Client: An arginine on one strand of my target, a bacterial DUF2914 domain-containing protein, sits among aromatic rings and a glutamate from my antibody Fv.

The target is: MRVEEIGEAVEVIALFHSGRLSPLKFRWRENVYRVMRIQGGWTTDEGLTRYHHFAVVAEGPDVYELSYNERGHDWRIEKVSLVG

The starting Fv is: VH: EVQLQESGPSLVKPSQTLSLTCSVTGDSIEYDFWSWIRKFPGNKLEYMGYIIVGEGTKYHPSLKSRISITRDTSKNQYYLQLNSVTTEDTATYYCASESERVWGAGTTVTVSS VL: DIVLTQSPATLSVTPGDSVSLSCRASQSIGLNLHWYQQKSHESPRLLIKYAKTLASGIPSRFSGSGSGTDFTLSINSVETEDFGMYFCQQSINYPTTFGGGTKLEIK

Modelled complex:
Amino acid sequence: MRVEEIGEAVEVIALFHSGRLSPLKFRWRENVYRVMRIQGGWTTDEGLTRYHHFAVVAEGPDVYELSYNERGHDWRIEKVSLVG
Amino acid sequence: EVQLQESGPSLVKPSQTLSLTCSVTGDSIEYDFWSWIRKFPGNKLEYMGYIIVGEGTKYHPSLKSRISITRDTSKNQYYLQLNSVTTEDTATYYCASESERVWGAGTTVTVSS
Amino acid sequence: DIVLTQSPATLSVTPGDSVSLSCRASQSIGLNLHWYQQKSHESPRLLIKYAKTLASGIPSRFSGSGSGTDFTLSINSVETEDFGMYFCQQSINYPTTFGGGTKLEIK
Repeated sequence: MRVEEIGEAVEVIALFHSGRLSPLKFRWRENVYRVMRIQGGWTTDEGLTRYHHFAVVAEGPDVYELSYNERGHDWRIEKVSLVG
Repeated sequence: EVQLQESGPSLVKPSQTLSLTCSVTGDSIEYDFWSWIRKFPGNKLEYMGYIIVGEGTKYHPSLKSRISITRDTSKNQYYLQLNSVTTEDTATYYCASESERVWGAGTTVTVSS
Repeated sequence: DIVLTQSPATLSVTPGDSVSLSCRASQSIGLNLHWYQQKSHESPRLLIKYAKTLASGIPSRFSGSGSGTDFTLSINSVETEDFGMYFCQQSINYPTTFGGGTKLEIK
């Protein structure tokens, strides 16, 4: 498994339900990915800004780390873990 | 399963606005990226742009001054407007779901006097 | 814009033949290349995503290979329902672009 650092802006369709934020689909470059499973979630703080992180699996084996900026209301793709 | 159907006029005069509707069934338009693609005579395809929930849009640079993609979630439809058309806009127009990679059957529009 | 060049423009074959269709990108696109089939009066249908991954519901006689700039769609033992147009599409750079197509026709 190989991890690549990305750090690019992405557009995300997300659901806010029962106080939980869940990414459903994201567009990275010109590809649209459907989130099939959320492997994990965590938060980080950078100064006054909280980020919500999601490790997600789309239709392939790779794992994508998305981050949501709670202050700016924007999403990024931070990392891709390439399997195989 | 998501299905898309284009509708609108088959003939539009030069300088007018081309307006098309995409009717979506089998899924809510709130949960995808929705695009328009056209195929010119001679089989050249051009990706025109897309819309996402919250009215985010992104358009082909050559069309940016004349294109608009909008939606109506209550009707589960999204729309293409192309202003100031010329005969070079004659094409078959397709709407598509980006995540499912499913296209409508297309509607042919001729721009002619 | 990234130019995708498909060759040949037309392939005339007999059912049962095996064929390969070429798509070449003007710059490296990694695996960000997709193949579509379009029969007369029908919607385009996704065959291969990300250069090599067979789309859901597509027969295993279809396969894709290549990376970077040179890509191939292969059809092992062409069937009568396979005749039609084939397009490649790149998805790495805005704007997304398509190849000019290859027509697969019966000899």

Consultant: That is target R27, numbering sequentially along each chain. Every structure and binding change here is computed from predicted interfaces, not measured.

Client: Heavy-chain Y50 hydrogen-bonds to target E11 and leans on R27; light-chain S91 hydrogen-bonds to target E30 and N31. Can a variant with heavy-chain Y50D and light-chain S91F out-bind the starting reference?

Consultant: No, it is predicted to fall far short. D50 pairs with R27, but heavy-chain Y47 and E98 lose their bonds to that arginine. F91 keeps the backbone bond to E30, so I suspect the disruption around R27.

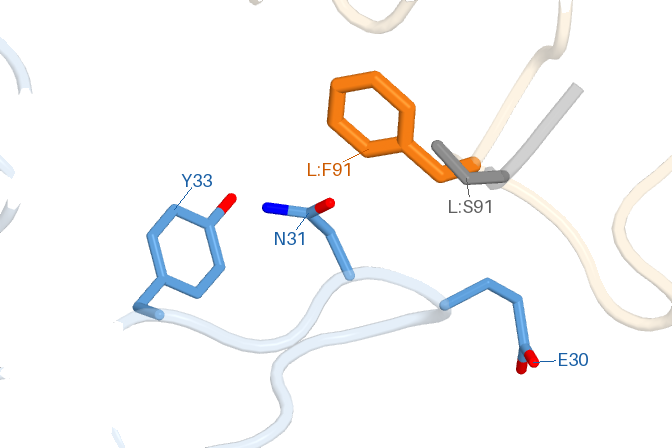
Light-chain S91F beside target E30, N31 and Y33, with the old side chain gray, the new orange and target residues blue. Dashes in these pictures mark polar contacts in a single prediction; only those that persist from model to model count as bonds in the text.

Client: Heavy-chain Y31 bonds through its backbone to target K25, which heavy-chain D32 only grazes. Hypothetically, would Y31Q with D32N make binding worse or better?

Consultant: Neither, by prediction, so the reference stands. Q31 keeps the backbone bond, which presumably needs no particular side chain.

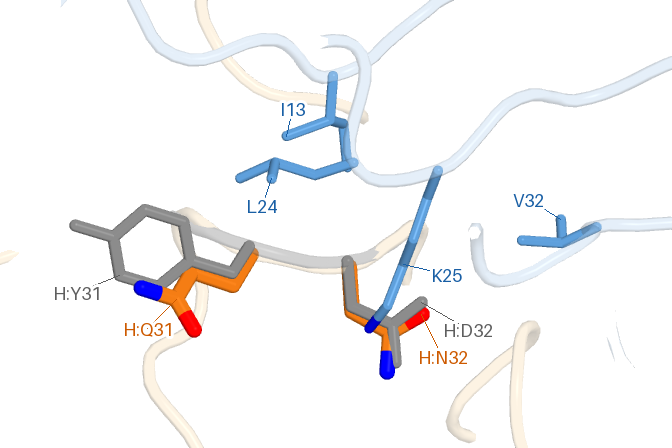
Heavy-chain Y31Q and D32N near target I13, L24, K25 and V32.

Client: Heavy-chain F33 nestles among target E11, I13, F26, R27 and V32. Imagine F33Y, plus light-chain S91T beside target E30 and N31. How does affinity compare?

Consultant: Predicted affinity is lower. T91 keeps serine's contacts, while heavy-chain Y33 hydrogen-bonds to the backbone of E11 and R27. Heavy-chain E98 loses its R27 salt bridge, perhaps outweighing those gains.

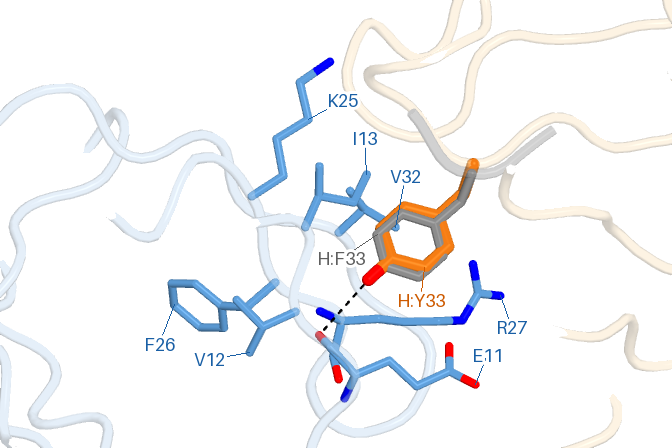
Heavy-chain F33Y among target E11, I13, F26, R27 and V32.

Client: Heavy-chain E98 pairs with target R27 and touches V32; light-chain Y94 rests against target E30. Can E98D with Y94S out-bind the reference?

Consultant: Yes, it is predicted to, and both mutations enter the new reference. The shorter D98 keeps the salt bridge, S94 still meets E30, and light-chain T96 now joins it. Smaller side chains may let the loops settle closer, though neither mutation is isolated.

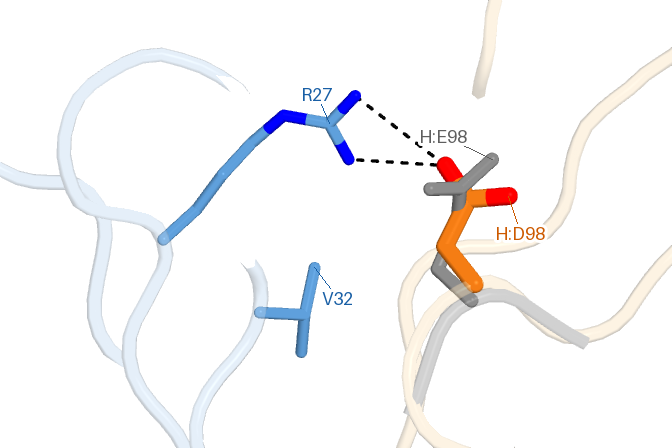
Heavy-chain E98D beside target R27 and V32.

Client: Would heavy-chain Y50T, replacing the ring against target E11 and R27, and light-chain N32R, replacing a hydrogen-bond partner of target N31, make binding worse or better?

Consultant: Far worse, as modelled. R32 reaches target Y33, D62 and Y64, but T50 loses E11, and heavy-chain D98 loses its R27 salt bridge. New peripheral bonds apparently cannot repay damage at the centre.

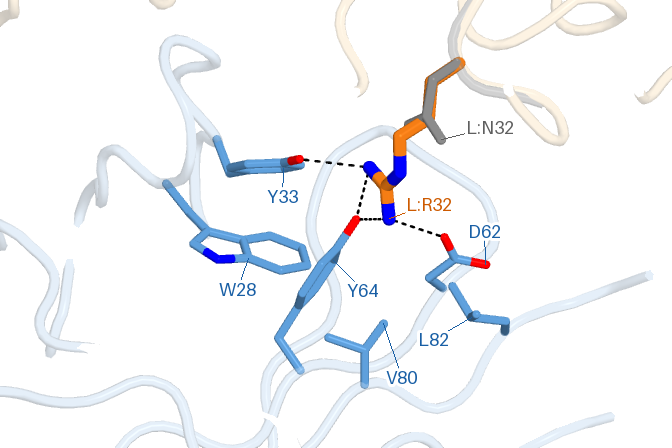
Light-chain N32R near target Y33, D62 and Y64, with the old binder laid onto the new pose.

Client: In heavy-chain CDR3, D98 pairs with target R27, while S99 hydrogen-bonds to target K25 and touches V32 and R34. Imagine D98G with S99N. Where does affinity land?

Consultant: Far below the reference, in prediction. No reliable bound arrangement emerges, so contacts cannot explain it. Losing the charge, loosening the loop and crowding position 99 are all possibilities.

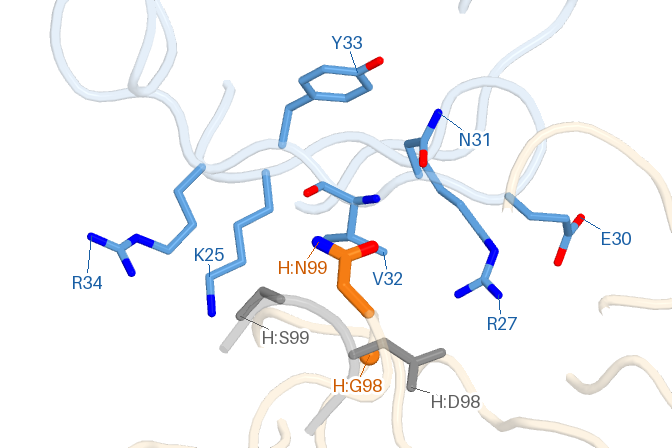
Heavy-chain D98G and S99N laid onto the earlier design's pose, near target K25, R27, V32 and R34.

Client: Take the serines bonding to target K25 and N31. Can heavy-chain S99T with light-chain S91Q beat the reference?

Consultant: No, computed binding falls far short. T99 stays in contact but loses the K25 hydrogen bond, and Q91 moves its backbone bond from target E30 to N31. Either site may be too tight for extra bulk.

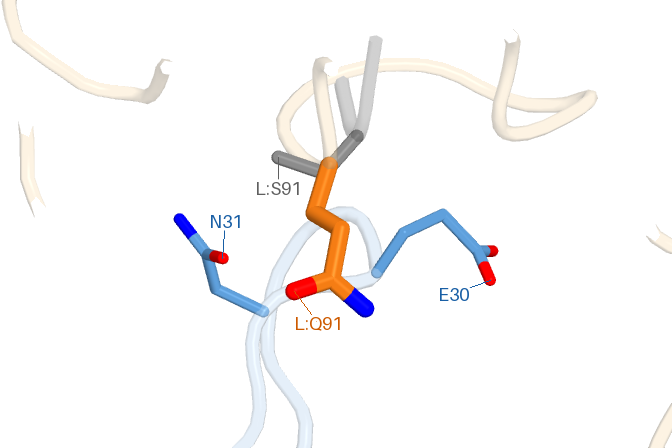
Light-chain S91Q beside target E30 and N31.

Client: Heavy-chain D98 pairs with target R27, and light-chain I92 just brushes target R29 and E30. Would D98E with I92L hurt or help?

Consultant: Neither, the predictions say, so D98 and I92 stay. E98 keeps the salt bridge and L92 rests on R29. Either acid seems to serve, hinting that light-chain Y94S matters in the earlier gain.

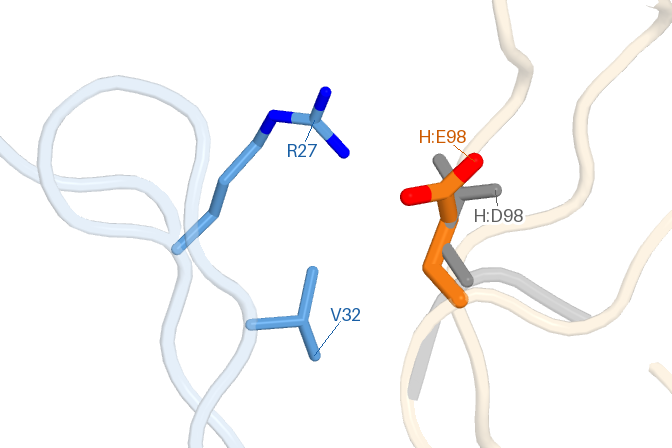
Heavy-chain D98E beside target R27 and V32.

Client: Heavy-chain Y31 lies against target L24, and light-chain Y50 against target N31. Imagine heavy-chain Y31W with light-chain Y50F. How does affinity compare?

Consultant: Expected affinity is roughly unchanged, and neither is kept. W31 adds contact with target I13, and F50 with target Y33, but that extra contact apparently buys little.

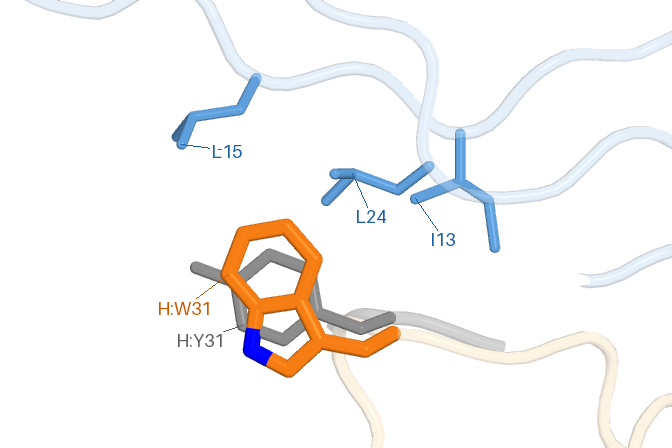
Heavy-chain Y31W near target I13, L15 and L24.

Client: Light-chain K49 forms a salt bridge with target E59, and light-chain S94 touches target E30. Can K49N with S94R out-bind the reference?

Consultant: No, it is a predicted tie, so the reference holds. N49 has no stable target contact, R94 still meets E30, and heavy-chain K58 gains a salt bridge with target E11. The E59 pairing may be dispensable, or compensated.

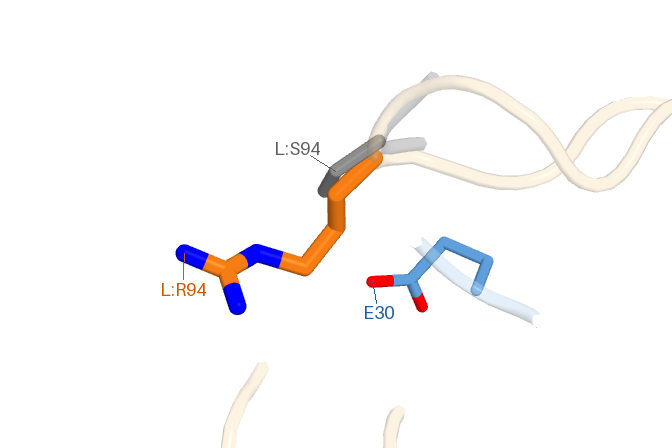
Light-chain S94R beside target E30.

Client: Heavy-chain Y50 contacts target E11 and R27, while light-chain N93 hardly reaches target E30. Would Y50E with N93L be worse or better?

Consultant: Far worse, by prediction. L93 remains marginal. E50 pairs with R27, but the E11 hydrogen bond goes, heavy-chain Y47 loses its R27 bond, and heavy-chain K58 brings positive charge near that arginine. An acid seems a poor substitute for this ring.

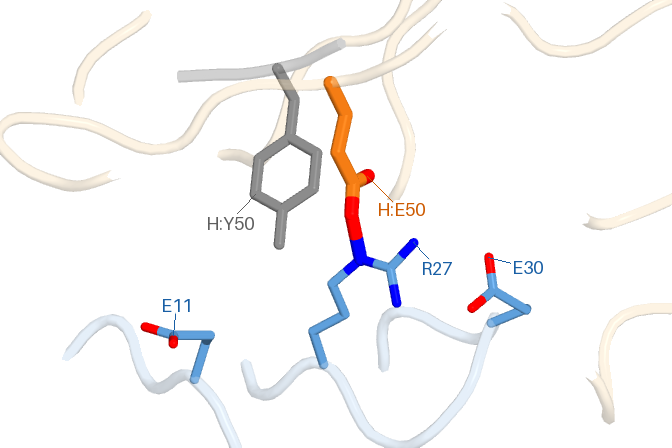
Heavy-chain Y50E near target E11, R27 and E30.

Client: Heavy-chain I52 only skims target E11 and I13, as light-chain N93 does target E30. Imagine I52W with N93A. How does affinity compare?

Consultant: Predicted affinity is higher, and this variant becomes the reference. W52 spreads across target E11, V12 and I13, and heavy-chain V53 now meets I13. A93 remains marginal, so the broad ring covering the strand is the likelier cause, though the mutations come together.

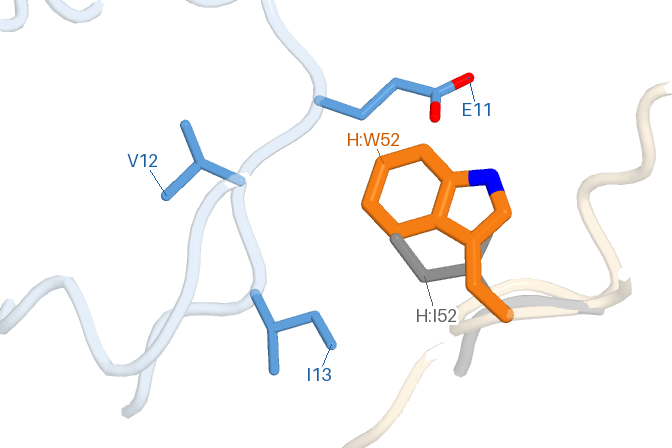
Heavy-chain I52W beside target E11, V12 and I13.

Client: Heavy-chain E100 pairs with target R34, and light-chain S91 bonds to target E30 and N31. Can E100R with S91A beat this reference?

Consultant: No, they tie in the model, and neither carries forward. R100 puts like charge near R34, while A91 bonds to N31 through its backbone. Heavy-chain R101 gains a hydrogen bond to target V32's backbone, possibly offsetting the lost salt bridge.

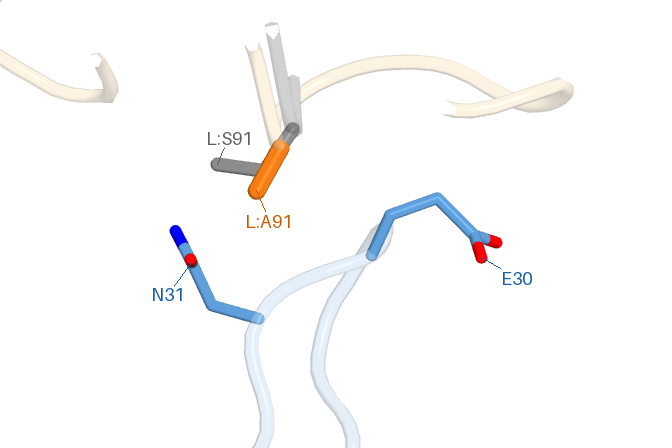
Light-chain S91A beside target E30 and N31.

Client: Heavy-chain W52 covers target E11 through I13, and light-chain N32 bonds to target N31. Would W52F with N32Y weaken or strengthen binding?

Consultant: Weaken it, as predicted. Y32 touches N31 and hydrogen-bonds to target Y33, but F52 retains only E11. That fits a benefit from the larger ring, although N32Y may share the blame.

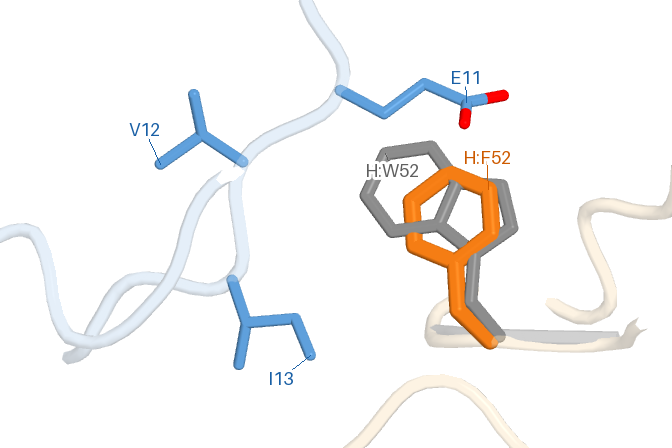
Heavy-chain W52F beside target E11, V12 and I13.

Client: Imagine heavy-chain Y50L, where tyrosine meets target E11 and R27, with light-chain S91T, where serine meets target E30 and N31. What happens to affinity?

Consultant: It is computed to be far lower. T91 preserves serine's bonds. L50 touches R27 but loses E11, and heavy-chain K58 again approaches the arginine. Hydrophobic bulk alone probably cannot replace tyrosine's ring and hydroxyl.

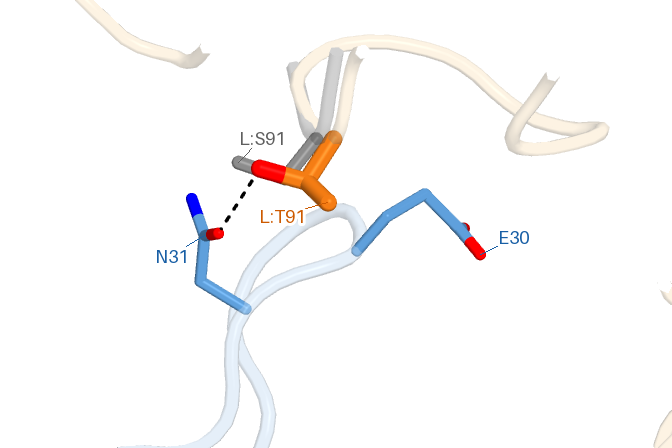
Light-chain S91T beside target E30 and N31.

Client: Which design comes out best overall?

Consultant: The one with heavy-chain I52W and E98D and light-chain N93A and Y94S. It is predicted to bind far better than the start, with a confidently modelled interface.

Its sequence is: VH: EVQLQESGPSLVKPSQTLSLTCSVTGDSIEYDFWSWIRKFPGNKLEYMGYIWVGEGTKYHPSLKSRISITRDTSKNQYYLQLNSVTTEDTATYYCASDSERVWGAGTTVTVSS VL: DIVLTQSPATLSVTPGDSVSLSCRASQSIGLNLHWYQQKSHESPRLLIKYAKTLASGIPSRFSGSGSGTDFTLSINSVETEDFGMYFCQQSIASPTTFGGGTKLEIK

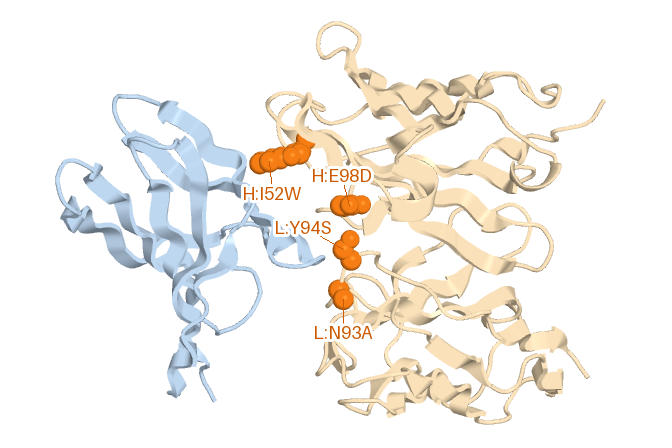
The final complex, target pale blue and binder pale orange, with side chains that differ from the start as orange spheres.

Client: So what does this target want from a binder?

Consultant: The predictions favor surrounding target R27 with heavy-chain F33, Y47 and Y50, plus an acid at heavy-chain 98. They also favor a broad ring at heavy-chain 52 over target E11 through I13, serine at heavy-chain 99 to hydrogen-bond with target K25, and a small residue at light-chain 91 beside target E30 and N31. Heavy-chain 31 and the salt bridges to target R34 and E59 look more negotiable.

Because the mutations come in pairs, these assignments are inferences. Still, every variant that replaces heavy-chain Y50, enlarges light-chain S91 or heavy-chain S99, or swaps light-chain N32 for something bulkier has weaker predicted binding. The predictions favor avoiding those changes, and any new bond that costs the network around target R27.